Target, an antibiotic biosynthesis monooxygenase (possibly a single domain): MTTPLTLIATLVAKAGFEVELEQTLQGLQGPSRSEADCIQYDFHRDAEQARTFHMIEQWRDEAALTAHEATPHFQTALPFIERAAEKLTITKMYRIS

Starting binder, a 118-residue nanobody: EVQLVESGGGLVQPGGSLRLSCTASGMIASINVMGWYRQAPGNQRELAATISNKGATFYADSVKGRFTISRDKNTVYLQMNSLKPEDTAVYYCHLFNLRTGAYGKTYWGQGTQVTVSS

Co-folded model of the target and the binder:
């Protein structure tokens, strides 16, 4: 009996790396959505702040997120994210109502 | 805190080899990337090679085929073969720590000099 886990990852691209970061994050969407316990994996550009992107995610539970973090598509993206992003914030939450 | 201890630099002739090592200690997140950036005189620090916590590797085009990165837990090794004068730089070990509930954080070693000259 578990409440789905909601996660928002917010990334700010380094100046000059906006296209690289966008392509990397966009490339995660398809494979992540194909994971059995992925409920939502939606890529967004921030409405006002240039170079800022958001990934809005829902996972069946914490174990599903842990499995996602071990996938080849996630692991392969990590070095590109480190190269292209100057800031990454991850917020995990559970819906109350 | 995270501490990085690196070693293995030095002076070598063109065509030679060196092996760098770096050990991370402290609060290391389960999701992380380790490896080396390098900075030649007058240039910005650039990525050379990295390896994730599950062994996914990335190499800059300038070193691909000549450098090999490997990892044993929190110790990473960079085997540098067929060294060229253009590889002369200070090599900085790095760790990118991705902690849940916080932003990702990068830690740097003090750097080790690699000099390739005849």
């Amino acid at each position: 009996m578990t409440t789905p886990l909601t996660l928002i990852a917010t990334l700010v691209a380094k100046a000059g790396f906006e296209v690289e970061l966008e392509q990397t994050l966009q490339g995660l969407q398809g494979p992540s959505r194909s994971e059995a316990d992925c409920i939502q994996y939606d890529f967004h550009r921030d409405a006002e702040q240039a170079r800022t992107f958001h990934m809005i995610e829902q996972w069946r539970d914490e174990a599903a997120l842990t499995a996602h973090e071990a996938t080849p598509h996630f692991q392969t993206a990590l070095p590109f994210i480190e190269r292209a992003a100057e800031k990454l914030t991850i917020t995990k939450m559970y819906r109350i109502s | 805190e995270v501490q990085l201890v690196e070693s293995g630099g030095g002076l070598v002739q063109p065509g030679g080899s060196l092996r760098l090592s770096c050990t991370a200690s402290g609060m290391i997140a389960s999701i992380n990337v380790m490896g080396w950036y390098r900075q030649a005189p007058g240039n910005q620090r650039e990525l050379a090679a990295t390896i994730s916590n599950k062994g996914a590797t990335f190499y800059a085009d300038s070193v691909k085929g000549r450098f090999t990165i490997s990892r044993d837990k929190n110790t990473v090794y960079l085997q540098m073969n067929s060294l060229k004068p253009e590889d002369t730089a200070v090599y900085y070990c790095h760790l990118f720590n991705l902690r849940t509930g916080a932003y990702g954080k990068t830690y740097w070693g003090q750097g080790t000099q690699v000099t390739v000259s005849s």

The target site comprised a helical stretch from Glu69 to Arg83, a strand from Leu88 to Lys92, and loop residue Lys14. Initially, the binder's CDR1 packed against target Glu69, Phe74 and Leu78, while CDR2 hydrogen-bonded to Gln75 and touched Pro79 and Phe80. CDR3 met target Glu82 and formed backbone hydrogen bonds with Leu88 and Ile90.

All structures and outcomes here were predicted by a model, not measured in a laboratory. Numbering is sequential along each chain rather than by an antibody scheme. Every mutation was made in the binder, on the best design so far, termed the incumbent.

## Design 1

With p.Val33Lys in CDR1, the modelled interface deteriorated sharply. Val33 had packed against target Leu78, and the variant could not be placed with confidence. A long, charged side chain probably suited this hydrophobic contact poorly.

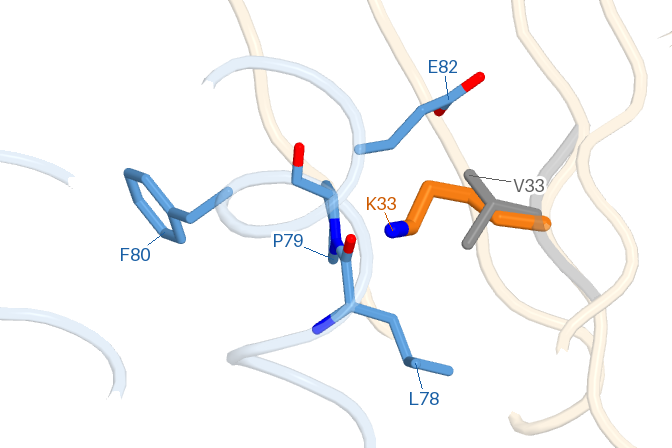
The p.Val33Lys variant is laid onto the earlier pose near target Leu78, Pro79, Phe80 and Glu82, with the old side chain gray, the new orange and target residues blue. These views use one predicted model apiece and draw its polar contacts as dashes; the text follows the consensus of the predictions, so the two can differ.

## Design 2

The CDR2 mutation p.Asn53Thr reduced predicted binding. Asn53 had hydrogen-bonded to target Gln75, but no reliable pose emerged with threonine. Its shorter, branched side chain may have fitted the loop less well.

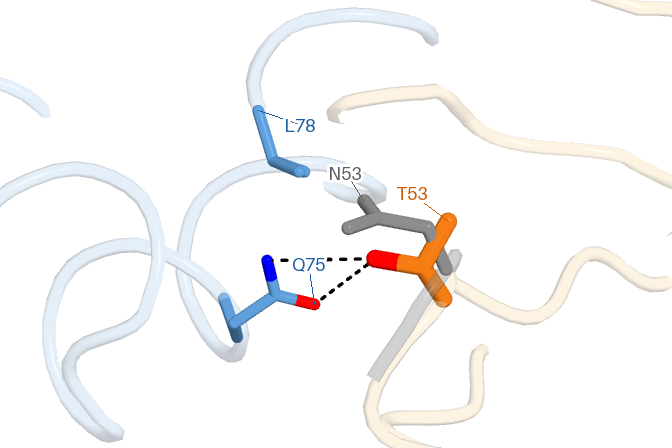
Mutation p.Asn53Thr is shown with target Gln75 and Leu78.

## Design 3

Predicted binding was essentially unchanged by p.Phe96Ser in CDR3. Phe96 had packed against target Glu82, whereas serine hydrogen-bonded to Gln75 in a different pose. The tie therefore did not show that the ring was dispensable in the original arrangement. The starting design remained the incumbent.

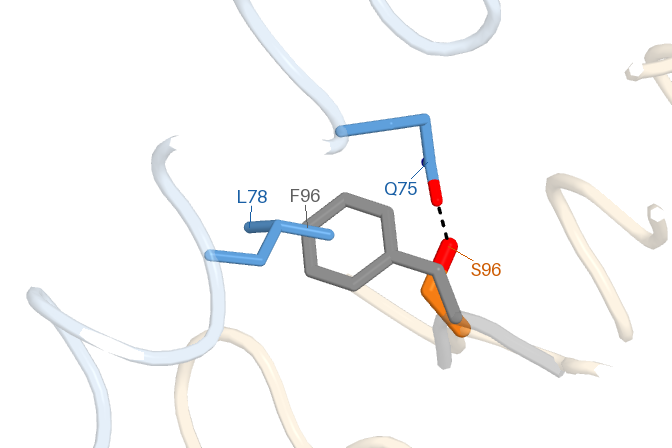
For p.Phe96Ser, the old binder is laid onto the new pose beside target Gln75 and Leu78.

## Design 4

The pair p.Ala56Val and p.Phe96Leu was far inferior by the score. Binder Ala56 had rested on target Gln75 and Phe96 on Glu82, and the variant's placement was uncertain. Added bulk in CDR2 or loss of the CDR3 ring could have been responsible.

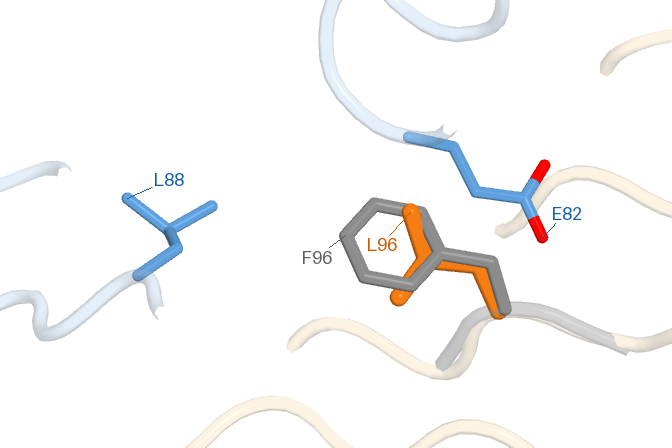
The variant carrying p.Phe96Leu is laid onto the earlier pose near target Glu82 and Leu88.

## Design 5

Combining p.Asn53Ala with p.Leu98Met lowered predicted binding, and no dependable pose resulted. Alanine could not reproduce the side-chain hydrogen bond to target Gln75. Methionine was more flexible than the CDR3 leucine that had packed on target Leu88 and Ile90. Neither effect was isolated.

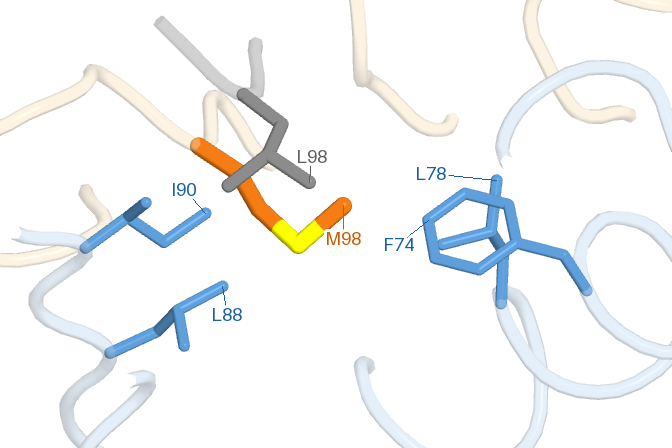
Mutation p.Leu98Met appears with target Phe74, Leu78, Leu88 and Ile90.

## Design 6

Introducing p.Ile31Asp into CDR1 greatly reduced predicted binding. Ile31 had lain against target Glu69, Phe74 and Leu78, while aspartate yielded no trustworthy pose. A carboxylate was probably unfavorable beside two hydrophobic residues and another acid.

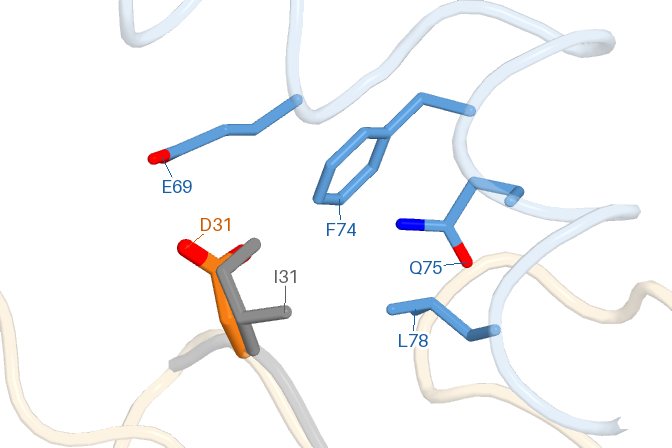
The p.Ile31Asp variant is laid onto the earlier pose near target Glu69, Phe74, Gln75 and Leu78.

## Design 7

After p.Ser52Pro in CDR2, the modelled interface deteriorated. Serine had hydrogen-bonded to target Gln75, and the proline variant had no well-defined placement. Proline lacks a hydroxyl and restricts the backbone, either of which may have mattered.

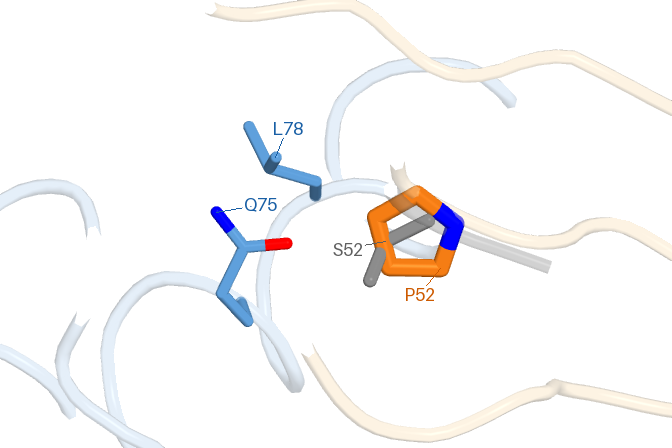
Mutation p.Ser52Pro is drawn beside target Gln75 and Leu78.

## Design 8

Together, p.Asn53Gly and p.Phe96Trp left predicted binding about the same. Glycine made no consistent contact in place of the bond to target Gln75, and tryptophan packed on Leu78 instead of Glu82. The pose shifted, and binder Gly104 lost its backbone bond to target Leu88. The larger ring may have offset these losses, but the incumbent was retained.

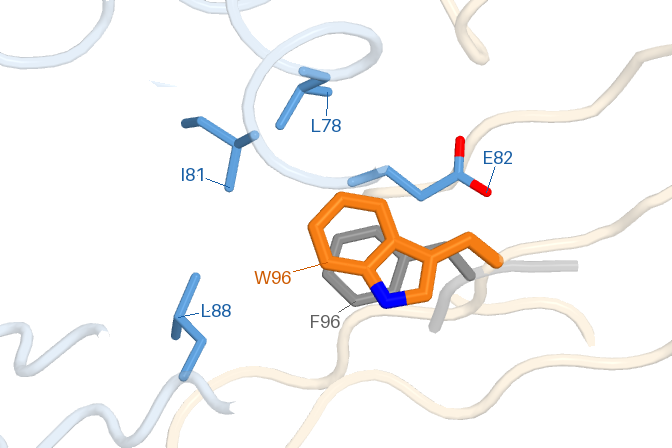
Mutation p.Phe96Trp is shown among target Leu78, Ile81, Glu82 and Leu88.

## Design 9

With p.His94Thr in CDR3, the modelled interface improved. Histidine had hydrogen-bonded to and packed against target Glu82. Threonine made no persistent target contact, but binder Val33 gained packing on Glu82. The smaller residue may have let that glutamate settle more favorably against the binder. This design became the incumbent.

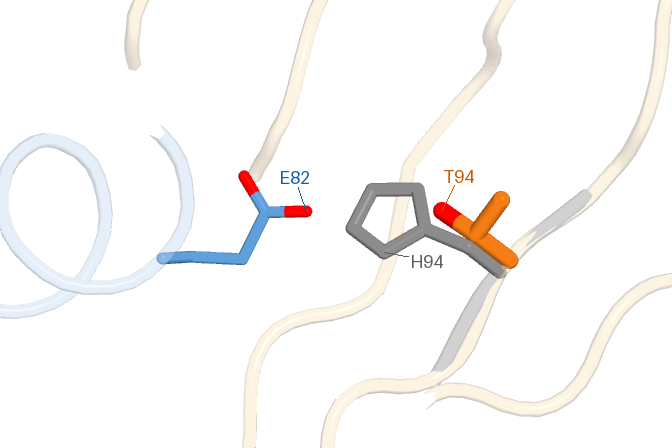
Mutation p.His94Thr is shown with target Glu82.

## Design 10

The combination of p.Ile31Val and p.Tyr103Phe was superior by the score. Val31 kept the contacts with target Glu69, Phe74 and Leu78, and Phe103 in CDR3 packed on target Lys87 as tyrosine had. Binder Leu98 additionally reached target Leu78. Trimming a methyl and a hydroxyl may have allowed closer seating, although neither mutation could be credited alone. Both were carried forward with Thr94.

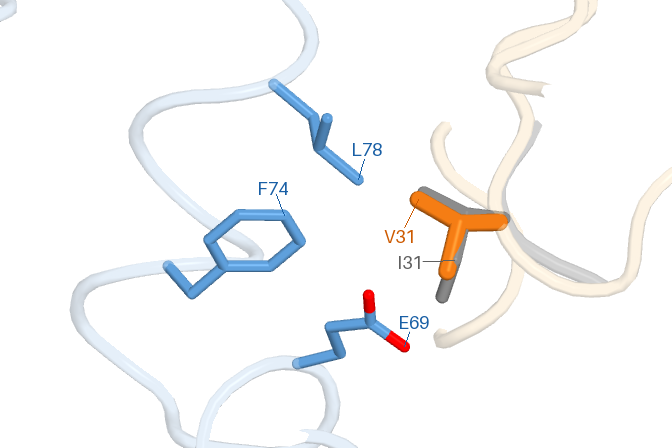
Mutation p.Ile31Val appears against target Glu69, Phe74 and Leu78.

## Design 11

Predicted binding fell steeply with the reversion p.Val31Ile plus p.Asn53Gly. Isoleucine touched the same three target residues as valine, but binder Leu98 lost its packing on target Leu78. Glycine only grazed target Gln75, with no hydrogen bond. Either change may have contributed, although Ile31 and Gly53 had been tolerated alongside Trp96 in design 8.

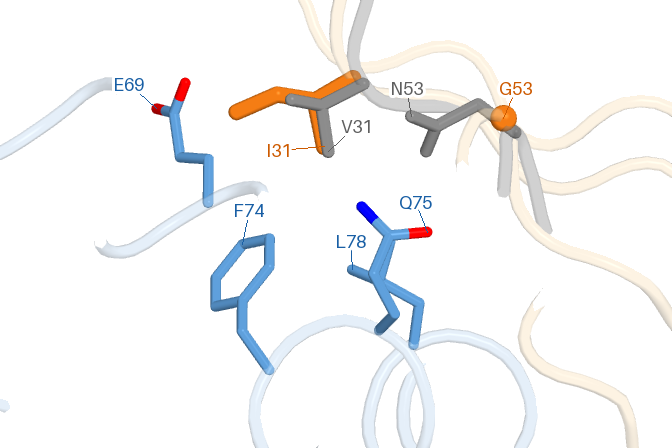
Mutations p.Val31Ile and p.Asn53Gly are drawn with target Glu69, Phe74, Gln75 and Leu78.

## Design 12

The single mutation p.Val31Asn was markedly inferior by the score. The binder adopted another pose, in which asparagine left target Glu69, Phe74 and Leu78 and merely brushed Glu62 and Thr66. Together with the aspartate result, this suggested that the position needed a nonpolar side chain, and that avoiding charge was insufficient.

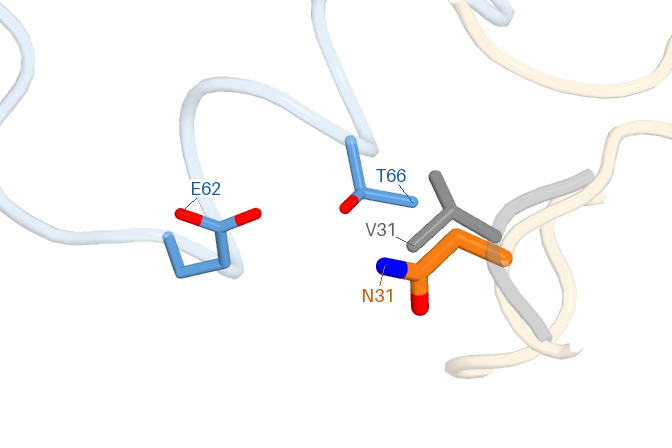
For p.Val31Asn, the old binder is laid onto the new pose near target Glu62 and Thr66.

## Design 13

Under p.Val33Thr, the modelled interface deteriorated severely. Threonine kept the packing on target Leu78 and replaced packing on Glu82 with a hydrogen bond. Binder Thr50 and Phe58 gained contact with target Pro79, and Leu98 with Phe74. In the binder framework, however, Tyr37 lost its hydrogen bond and packing with Glu82, and Leu47 lost target Arg83. The new hydroxyl may have drawn Glu82 away from a better partner.

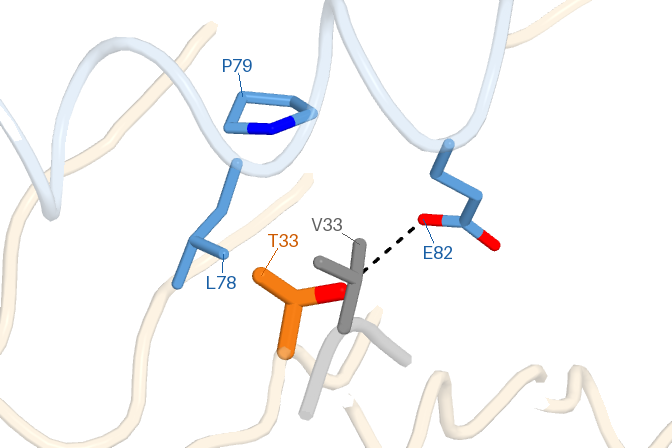
Mutation p.Val33Thr is shown with target Leu78, Pro79 and Glu82.

## Design 14

Pairing p.Val33Ile with p.Phe103Asp reduced predicted binding. Isoleucine retained target Leu78 but exchanged Glu82 for Pro79. Aspartate still packed on target Lys87 and added a hydrogen bond to Thr89, while binder Thr106 bonded to Glu82. In CDR2, Ser52, Asn53 and Lys54 lost contacts with target Leu78, Gln75 and Ala70, respectively. Those losses apparently outweighed the new bonds, though the responsible mutation was not identified.

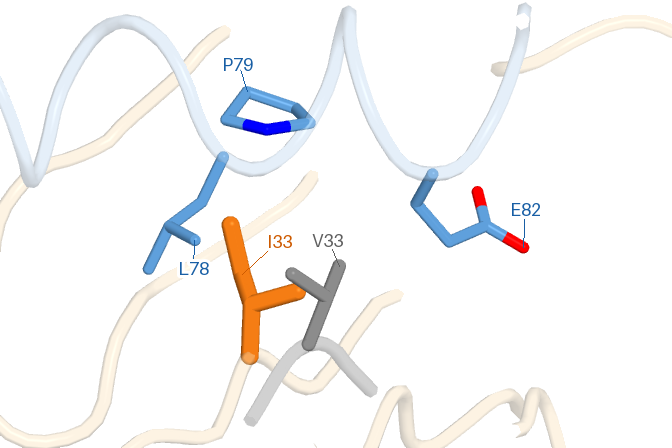
Mutation p.Val33Ile is drawn beside target Leu78, Pro79 and Glu82.

## Design 15

A large drop in predicted binding followed p.Ser52Arg. Serine had hydrogen-bonded to target Gln75 and packed on Leu78, whereas arginine lay against Ala70 in a different pose. As with proline, the small hydroxyl side chain was lost, and arginine was probably also too large for the space.

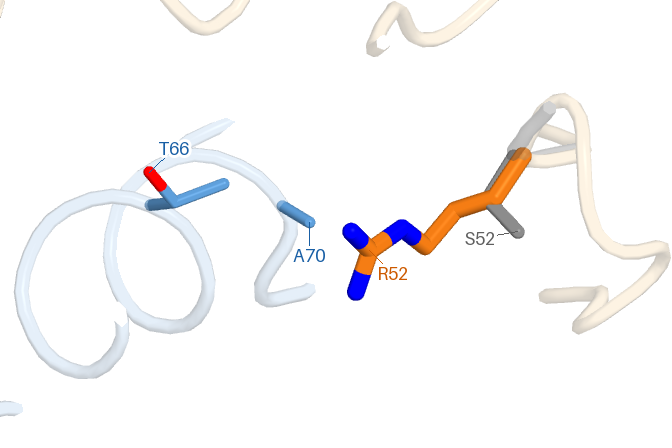
For p.Ser52Arg, the old binder is laid onto the new pose near target Thr66 and Ala70.

## Design 16

The CDR3 mutations p.Phe96Tyr and p.Gly104Phe gave a design much inferior by the score. In a changed pose, Tyr96 packed on target Phe74 and Leu78 instead of Glu82. Phe104 contacted target Leu78, Ile81, Glu82 and Leu88, without the backbone bond to Leu88 that glycine had made. The added bulk may have disrupted strand pairing, but the two mutations were not separated.

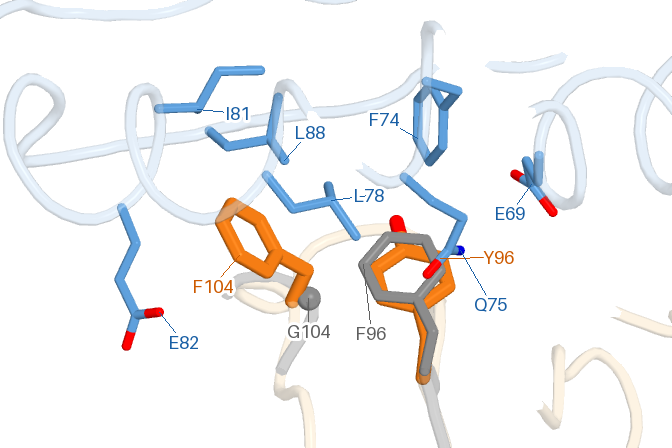
For p.Phe96Tyr and p.Gly104Phe, the old binder is laid onto the new pose near target Phe74, Leu78, Ile81, Glu82 and Leu88.

## Design 17

With p.Ala56Trp and p.Thr100Glu, the modelled interface deteriorated substantially. Tryptophan packed on target Pro72 and Gln75, whereas alanine had touched Gln75 and Pro79. Glu100 in CDR3 lost threonine's contact with target Lys92 and formed no lasting salt bridge. The pose shifted, and despite some new packing, binder Val31 lost target Phe74 while Val33 and Tyr37 lost packing on Glu82. Crowding at position 56 was plausible, as in design 4, but was never tested alone.

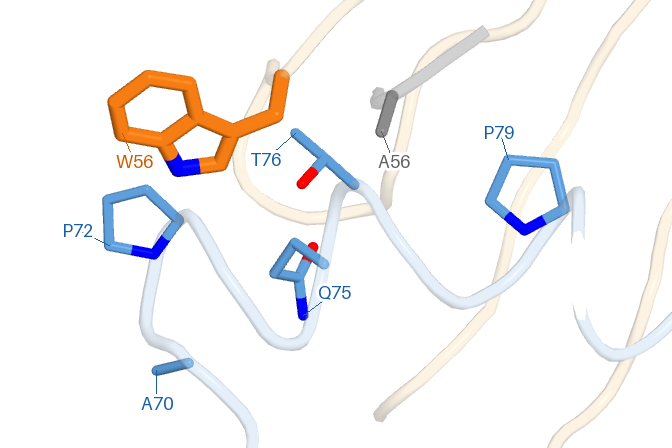
Mutation p.Ala56Trp appears among target Ala70, Pro72, Gln75, Thr76 and Pro79.

## Design 18

Predicted binding was greatly improved by p.Phe58Leu in CDR2. Leucine kept phenylalanine's contacts with target Phe80 and Arg83 and added Pro79, which binder Val33 and Ser52 now also reached. Binder Leu98 gained target Phe74 as Val31 lost it, and Ser52 and Leu98 lost Leu78. The smaller aliphatic side chain probably let the binder fit more closely around Pro79. This design replaced the incumbent.

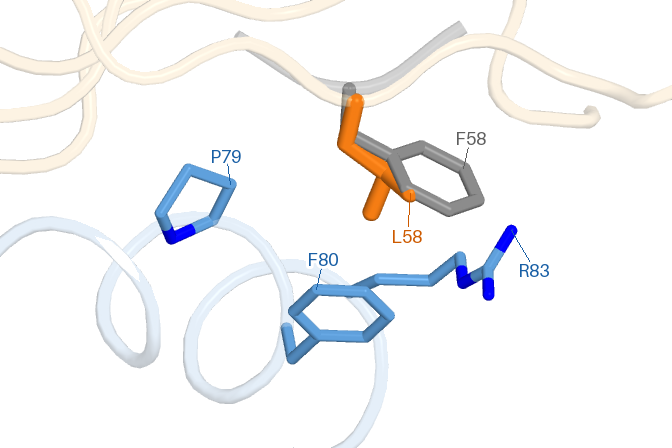
Mutation p.Phe58Leu is shown against target Pro79, Phe80 and Arg83.

## Final design and target preferences

Design 18 was the best overall, carrying p.Ile31Val, p.Phe58Leu, p.His94Thr and p.Tyr103Phe. Its interface was modelled with confidence and was far superior to the start by the score.

Final binder: EVQLVESGGGLVQPGGSLRLSCTASGMIASVNVMGWYRQAPGNQRELAATISNKGATLYADSVKGRFTISRDKNTVYLQMNSLKPEDTAVYYCTLFNLRTGAFGKTYWGQGTQVTVSS

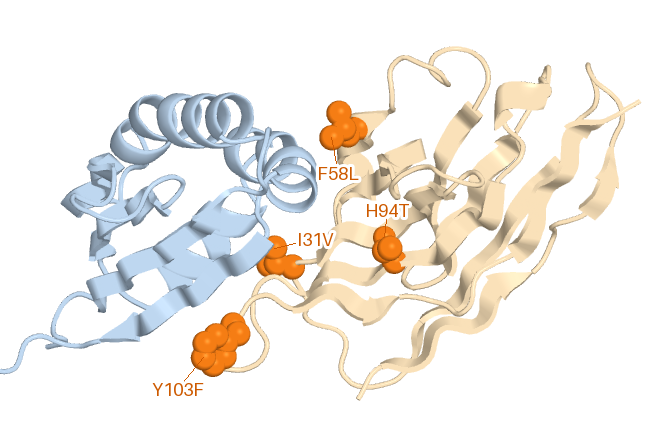
The whole final complex is shown with the target pale blue, the binder pale orange and side chains differing from the start as orange spheres.

The predictions favored compact nonpolar side chains against the target's helical surface: binder Val31 on Glu69 and Leu78, Val33 on Leu78, Pro79 and Glu82, and Leu58 on Pro79, Phe80 and Arg83. Target Gln75 was best served by hydrogen bonds from binder Ser52, Asn53 and the Lys54 backbone, with a small Ala56 alongside. Target Glu82 was held by binder Tyr37 and Phe96, and threonine was preferred to histidine at binder position 94.

In the favored CDR3 arrangement, Leu98 packed on target Phe74, Leu88 and Ile90, and Phe103 on Thr89. Binder Ala102 and Gly104 made backbone bonds with target Ile90 and Leu88, respectively. Binder Arg99 formed a salt bridge with target Glu69, despite lying near the like-charged Lys92.

The predictions disfavored polar or charged residues at binder positions 31 and 33, proline or arginine at 52, and threonine at 53. Less certainly, because the mutations were paired, they disfavored added bulk at 56 and 104. Overall, they favored modestly smaller side chains that preserved the existing packing over new hydrogen bonds gained at its expense.